# A nanobody interface with a Sulfobacillus DUF2442 protein

The target was a DUF2442 domain-containing protein from Sulfobacillus, possibly just one domain of it. Its binding site combined helices with neighboring loops and offered both charged and nonpolar side chains. All structures and binding effects described here were predicted by computation, and none was measured in a laboratory.

Target sequence: MHPPTRRIQRVFPIYPTYLLLEFDTGEYRIADFSAEVERGGKLFEPLKQWAFFRQVQVDEDQISIVWPNGLDVDPGVLYVESKPITIRQLMES

Starting nanobody sequence: QVQLQESGGGLVQAGGSLRLSCAASGSTSGIHQMGWYRQAPGKQRELVAAIKSDGRIRYANSVKGRFTISRDNAANTVYLQMNSLKPEDTAVYYCNVLSRMERLRIDEYWGQGTQVTVSS

This is the structural model for those sequences.
């Protein structure tokens, strides 16, 4: 079973290693990269620095996110592995 | 674990061509991306080209139109055709494989690197 095809409209980095993702459906979801950043690796190690992590961008040609070192994540994976946010949750935080 | 076997580097005159290959073996079912990074002396390692398991391709702007990445899925092998080579393409080229584990976990595998030298 394949993850559903999704496009990411906007990405908002949240300190220290979270992403708030706006999908083309208007849905907002949170992706938590804390475990991946802690594991490290040549591509993930720079993400330990907030100044680098916050440089994430949406690549509209690919409809995904990417960091300056070329690390990207498939939008279908981001959708499946993120947690939804409701309007009530946003208003209560 | 993923093991990588690289080949195809060397010395070439400007305007020439080289073809790199990288074969992945071992625990390959989780591979979601294969490609190349390069590193010139005194510089950071940078993405050259990558191909995802769903066929999507990304190139560095500096190589678009000159380099072509392709994949043989049955052999878990990725190829980089490098045409119209320039002296600034001189670098060590590293095969890179990203394997998706559970959730957002991604394991990185790197080849030993192959030297590409472009003389003018």
């Amino acid at each position: 079973m394949h993850p559903p095809t999704r496009r990411i409209q906007r990405v908002f980095p949240i300190y220290p290693t979270y992403l708030l993702l706006e999908f083309d459906t208007g849905e907002y979801r949170i992706a938590d990269f804390s475990a991946e950043v802690e594991r490290g690796g040549k591509l993930f190690e720079p993400l330990k620095q907030w100044a680098f992590f916050r440089q994430v961008q949406v690549d509209e040609d690919q409809i995904s996110i990417v960091w300056p070192n070329g690390l990207d994540v498939d939008p279908g994976v981001l959708y499946v592995e993120s947690k939804p946010i409701t309007i009530r949750q946003l208003m209560e935080s | 674990q993923v093991q990588l076997q690289e080949s195809g580097g060397g010395l070439v005159q400007a305007g020439g061509s080289l073809r790199l290959s990288c074969a992945a073996s071992g625990s390959t079912s989780g591979i979601h991306q294969m490609g190349w990074y390069r590193q010139a002396p005194g510089k950071q390692r940078e993405l050259v080209a990558a191909i995802k398991s769903d066929g999507r391709i990304r190139y560095a702007n500096s190589v678009k139109g000159r380099f072509t990445i392709s994949r043989d899925n049955a052999a878990n092998t990725v190829y980089l055709q490098m045409n119209s080579l320039k002296p600034e393409d001189t670098a060590v080229y590293y095969c890179n494989v990203l394997s998706r584990m559970e959730r957002l976990r991604i394991d990185e595998y790197w080849g030993q690197g192959t030297q590409v030298t472009v003389s003018s």

Numbering runs sequentially along each chain rather than following an antibody scheme, and residues belong to the nanobody unless marked as the target's. Each mutant was made from, and compared with, the best design so far, called the incumbent.

## CDR3 and the target's helices

R105W replaced an arginine that lay against target Arg39, bringing two positive charges together. The change was computed to be neutral and was not kept. Tryptophan packed on target Ala35, Glu36 and Arg39, but neither this nor the removal of the like charge brought a net gain.

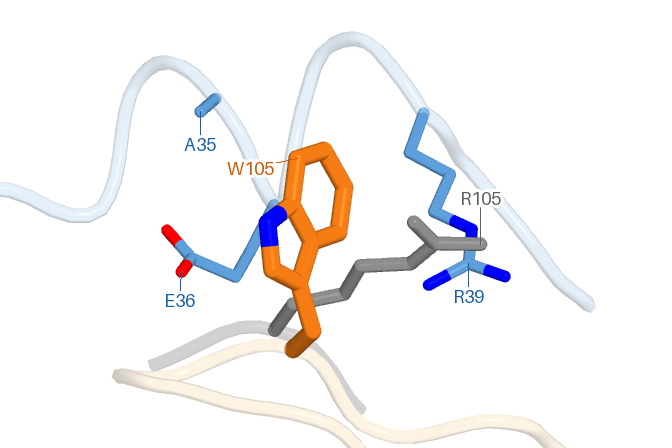
R105W near target Ala35, Glu36 and Arg39, with the old side chain gray, the new one orange and target residues blue. Here and below, any dashes link polar atoms that lie close in one sampled model; a bond that most other predictions lack is treated as absent in the text.

R105G removed the same side chain beside target Arg39 altogether. This was computed to be favorable, and the mutant became the incumbent. Glycine only grazed target Glu36, while Arg103 gained a hydrogen bond to the backbone of target Asp32. Since tryptophan had also removed the charge, glycine's flexibility may have helped the loop settle.

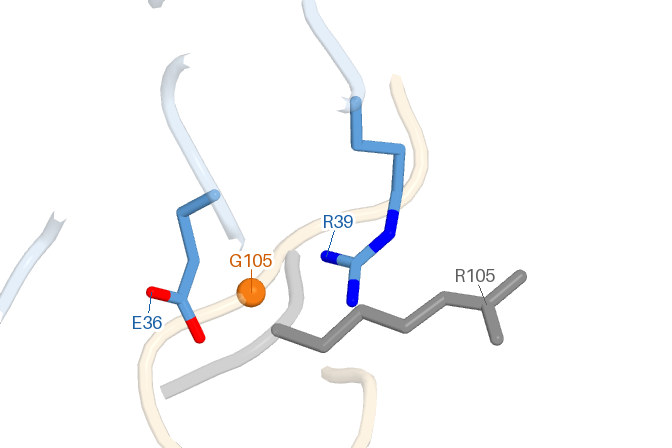
R105G near target Glu36 and Arg39.

R100I exchanged an arginine that packed on target Val77. It was computed to be strongly unfavorable. Isoleucine made no lasting contact, and Arg103 lost its bonds to target Asp32 and Glu36. Arginine's long reach probably helped position the loop in a way that a short, branched side chain could not.

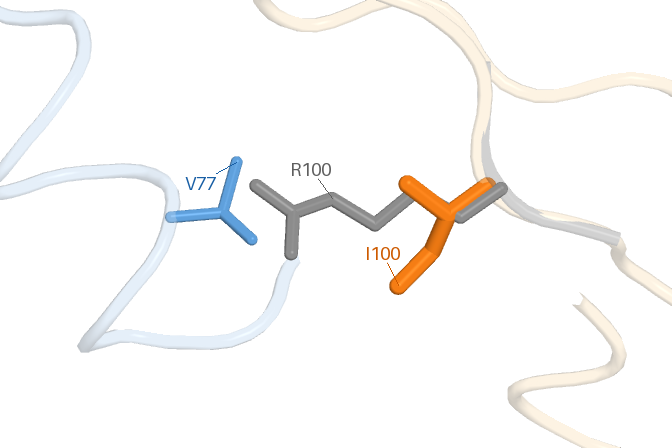
R100I near target Val77.

## CDR1, CDR2 and the flanking CDR3 contacts

K52N/R103K altered two basic residues. Lys52 had formed a salt bridge with target Asp72, while Arg103 had bonded to target Asp32 and Glu36 and packed on target Glu81. The pair was computed to be unfavorable. Both new side chains only brushed the target, so lost salt bridges were a plausible cause, although the two effects could not be separated.

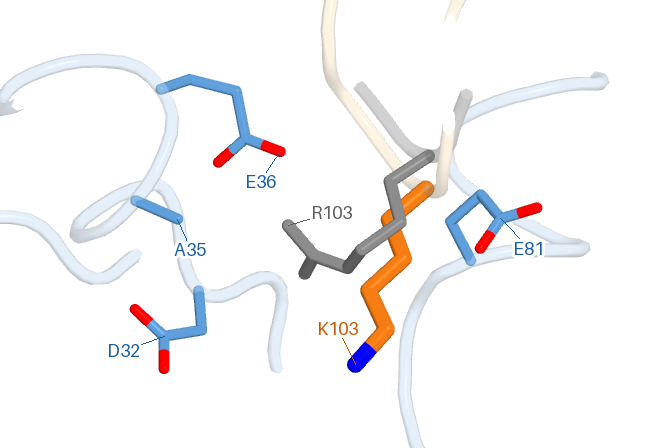
R103K near target Asp32, Glu36 and Glu81.

I57T changed a CDR2 residue with no persistent target contact in the incumbent. The computed effect was negligible, and isoleucine stayed. Threonine also made no steady contact, which probably explained the indifference.

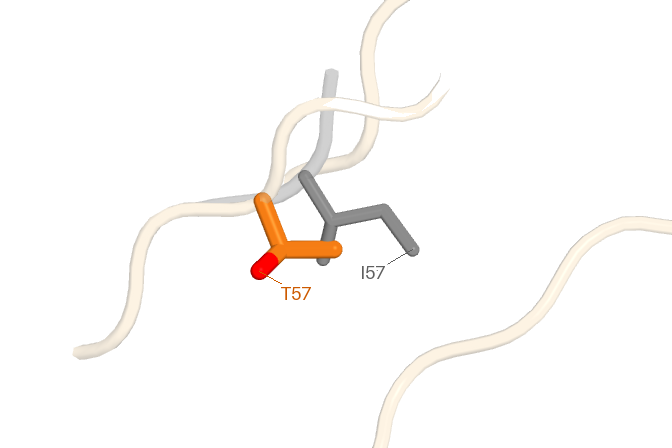
I57T, with no target residue close enough to be drawn.

Q33R/D107Y replaced a glutamine that grazed target Asp72 and an aspartate with no regular partner. Computed to be favorable, this mutant took over as incumbent. The pose shifted: Arg33 formed a salt bridge with target Asp72 and a hydrogen bond to the backbone of target Gly70, while Tyr107 packed on and hydrogen-bonded to target Arg39. Both suited their surroundings, since arginine complements a carboxylate and an aromatic ring can lie against a guanidinium group, but neither was tested alone.

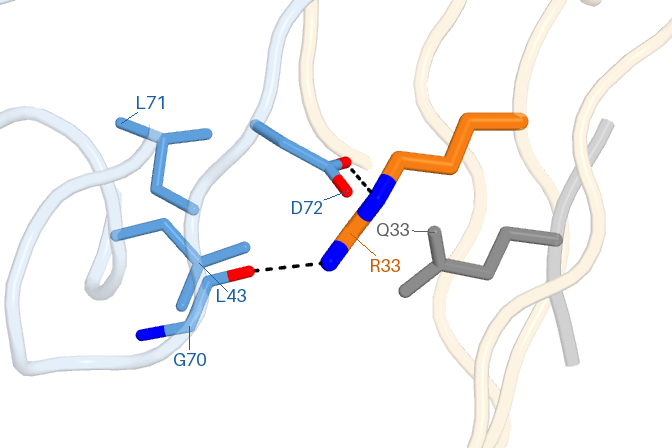
Q33R near target Gly70, Leu71 and Asp72.

G105H put a ring where glycine had lightly touched target Glu36, Arg39 and Glu81. The result was computed to be strongly unfavorable. His105 made only a backbone hydrogen bond to target Glu36, and Glu108 lost its packing on target Lys42. The loop may have been disturbed, though these contacts hardly explained so large a penalty.

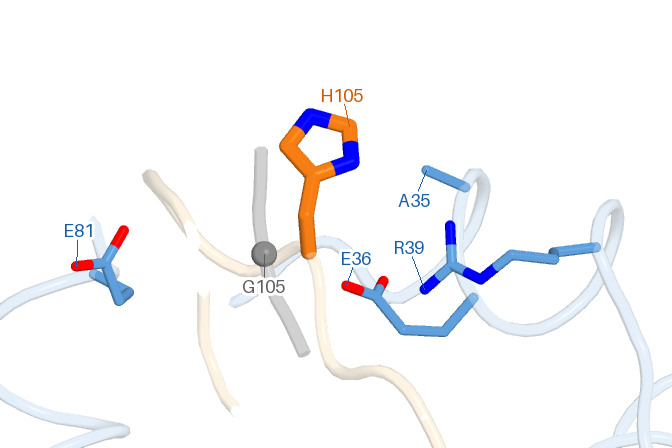
G105H near target Glu36, Arg39 and Glu81.

## The target's acidic loops and helical face

K52L/L104Y changed the lysine that packed on target Asp72 and Asp74 and paired with the former, along with a leucine whose backbone bonded to target Arg39. Together they were computed to be unfavorable. Tyr104 merely kept that backbone bond, and Leu52 retained only packing on target Asp74, making the missing salt bridge the likelier cause.

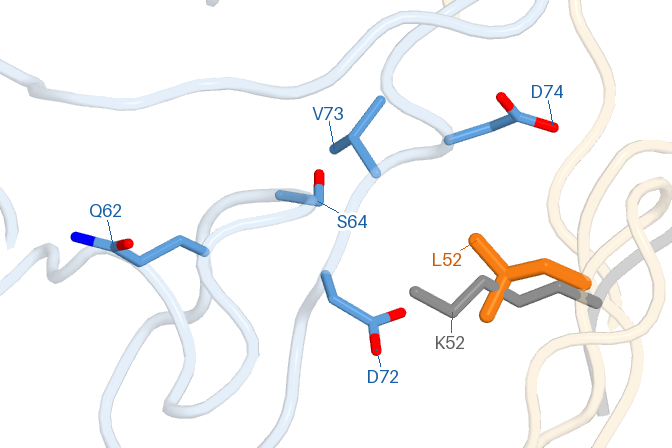
K52L near target Asp72, Val73 and Asp74.

In R58K/I106L, the original arginine had formed salt bridges with target Asp59 and Asp72 and packed on target Val66. The isoleucine had packed on target Glu36, Phe44, Val73 and Val77. This combination was computed to be unfavorable. Lys58 kept only target Asp59, perhaps because an amine spans two carboxylates less readily than a guanidinium group does. Leu106 lost target Val73, so either replacement could have contributed.

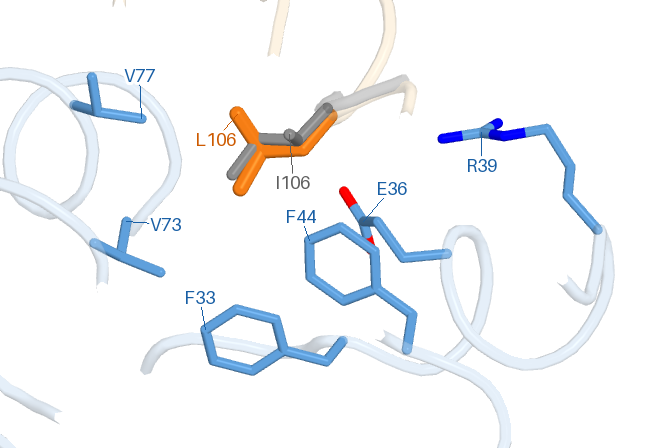
I106L near target Glu36, Phe44, Val73 and Val77.

R58K/G105E again replaced the arginine bridging target Asp59 and Asp72, now together with the glycine near target Glu36, Arg39 and Glu81. The mutant was computed to be strongly unfavorable. Lys58 again held only target Asp59, and Glu105 formed no salt bridge with target Arg39. An extra carboxylate near the target's glutamates may have compounded the loss at position 58.

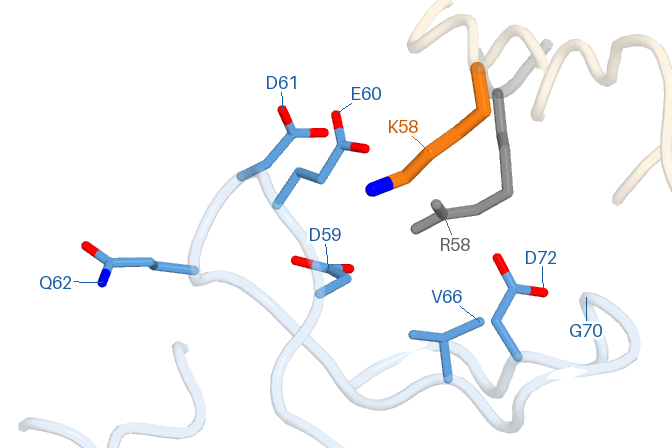
R58K near target Asp59, Val66 and Asp72.

K52L alone replaced the lysine lying against target Asp72 and Asp74. It was computed to be unfavorable. Leucine still packed on target Asp74 but could not pair with target Asp72. This isolated replacement supported the inference that position 52 needed its positive charge.

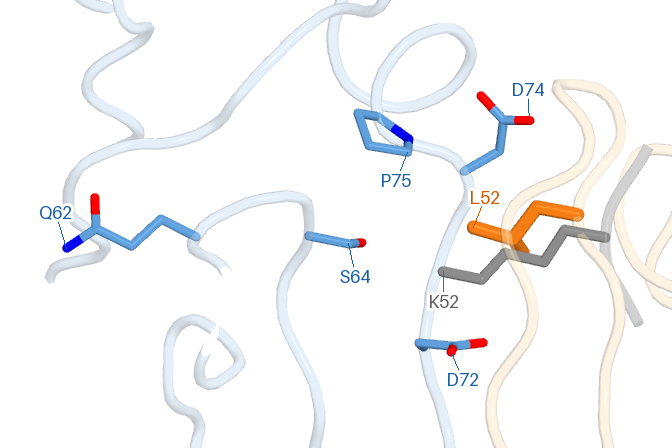
K52L near target Asp72 and Asp74.

L104Y/I106L changed the leucine whose backbone bonded to target Arg39 and the isoleucine that packed on target Glu36, Phe44, Val73 and Val77. The pair was computed to be favorable and gave a new incumbent. In a shifted pose, Tyr104 lay across target Ala31, Asp32, Phe33, Glu36, Val77, Leu78 and Glu81, hydrogen-bonding to the backbone of target Glu81 and Ser82. Leu106 kept only target Phe44.

Tyrosine's broad ring and polar tip seemed well matched to this partly nonpolar patch. Yet it had not reached the patch in K52L/L104Y, so the gain may have required both replacements.

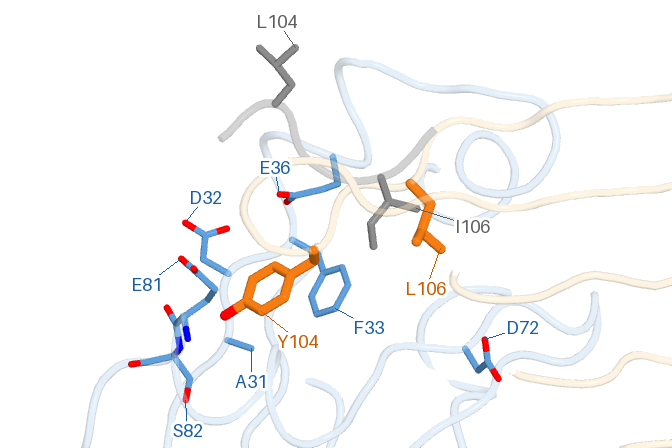
L104Y/I106L near target Phe33, Glu36, Glu81 and Ser82, with the old binder laid onto the new pose.

## CDR3 along the target's helix and adjoining loop

R103G removed an arginine that bonded to the backbone of target Asp32, paired with target Glu36 and packed on target Glu81. The loss was computed to be unfavorable. Glycine made no lasting contact, suggesting that this acidic surface rewarded a long, basic side chain.

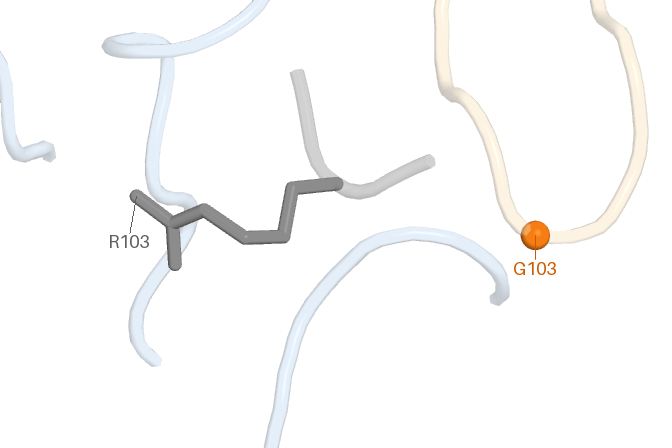
R103G with the old binder laid onto the new pose and no target residue close enough to be drawn.

E102H/E108A replaced two glutamates. Glu102 had only skimmed target Glu36, whereas Glu108 had packed on target Gly41, Lys42 and Leu43 and hydrogen-bonded to the backbone of the last two. This was computed to be strongly unfavorable, and the complex could not be modelled with confidence, leaving the new contacts unknown. Glu108 was the likelier loss, because alanine's side chain cannot accept hydrogen bonds, but it was not isolated.

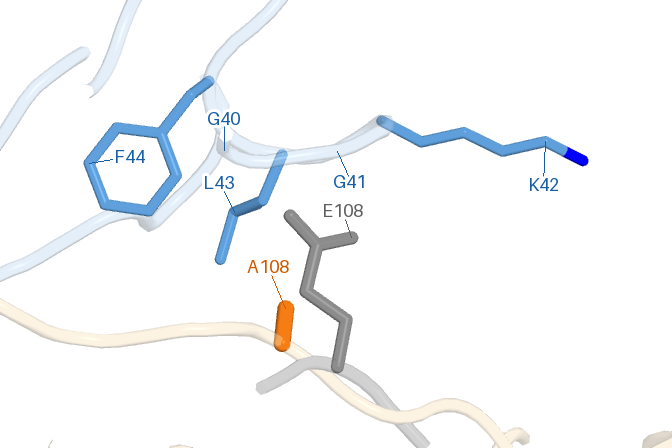
E108A near target Gly41, Lys42, Leu43 and Phe44.

G105L added a side chain where glycine now grazed target Glu36 and Phe44. It was computed to be neutral, so glycine remained. Leucine packed on target Glu36, Arg39 and Phe44, while Met101 lost contact with target Arg39, possibly an even trade. In this pose, at least, position 105 had room for more than glycine.

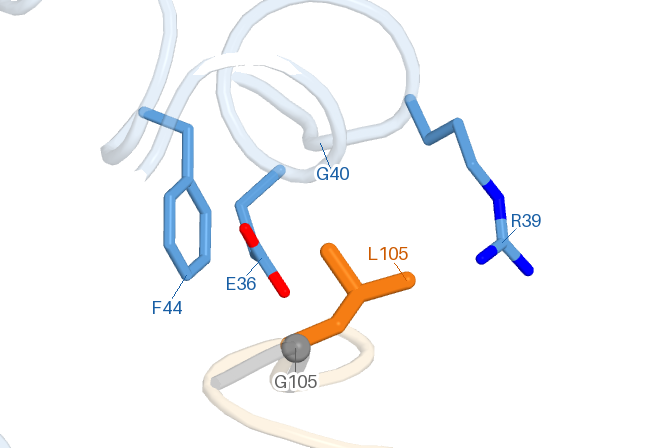
G105L near target Glu36, Arg39 and Phe44.

## The margins of CDR1 and CDR2

S53N changed a serine that had no steady partner in the incumbent. The computation showed little difference, and the replacement was not adopted. Arg56 gained a salt bridge with target Asp74, but asparagine itself stayed unengaged, consistent with a peripheral position.

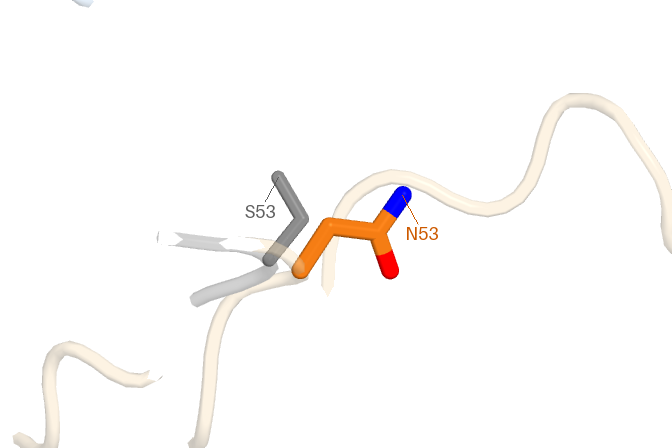
S53N, with no target residue close enough to be drawn.

G30N/S53N altered two residues that both lacked persistent target contacts. The pair was computed to be neutral, and the incumbent stood. Neither asparagine found a partner, which probably accounted for the result.

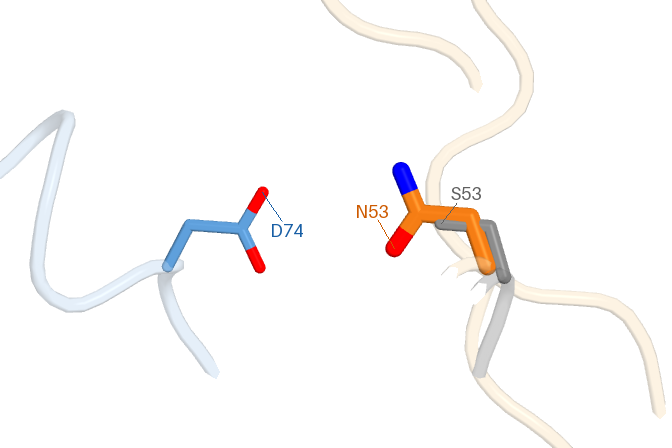
S53N near target Asp74.

## The assembled interface

The best design carried Q33R/L104Y/R105G/I106L/D107Y. It was computed to be far more favorable than the starting nanobody, and its interface was predicted with confidence.

Final nanobody sequence: QVQLQESGGGLVQAGGSLRLSCAASGSTSGIHRMGWYRQAPGKQRELVAAIKSDGRIRYANSVKGRFTISRDNAANTVYLQMNSLKPEDTAVYYCNVLSRMERYGLYEYWGQGTQVTVSS

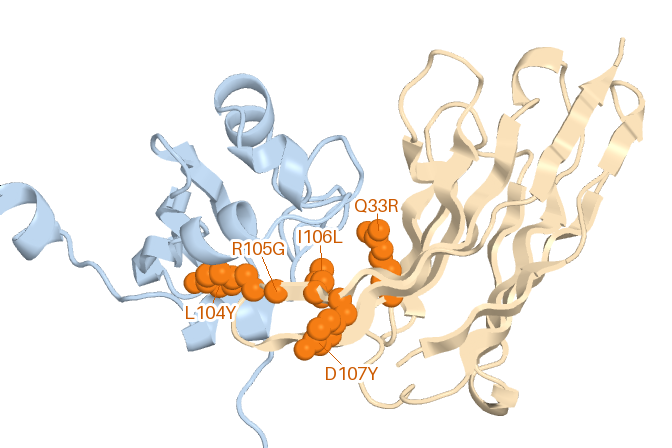
The final complex, with the target pale blue, the binder pale orange and side chains that differ from the start shown as orange spheres.

The predictions favored positive charge facing the target's acidic loops. Arg33, Lys52 and Arg58 converged on target Asp72, with Lys52 the one tested by a single replacement. On the helical face, they favored arginine at position 103 against target Glu36, and tyrosine at 104 across the patch around target Phe33, Val77 and Leu78, together with Leu106 on target Phe44. Glu108 held the backbone of target Lys42 and Leu43, while the untested framework residues Tyr37 and Trp110 packed on target Leu43.

Arginine was also preferred at position 100, although neither it nor Tyr107 kept a steady contact in the final pose. Position 105 was best served by glycine, with leucine tolerated in that pose, while positions 30, 53 and 57 were indifferent to the replacements tried.

The predictions argued against removing the positive charge at 52, 100 or 103, and against histidine at 105. Less certainly, since they were tried only in pairs, they disfavored lysine at 58, glutamate at 105 and the loss of Glu108.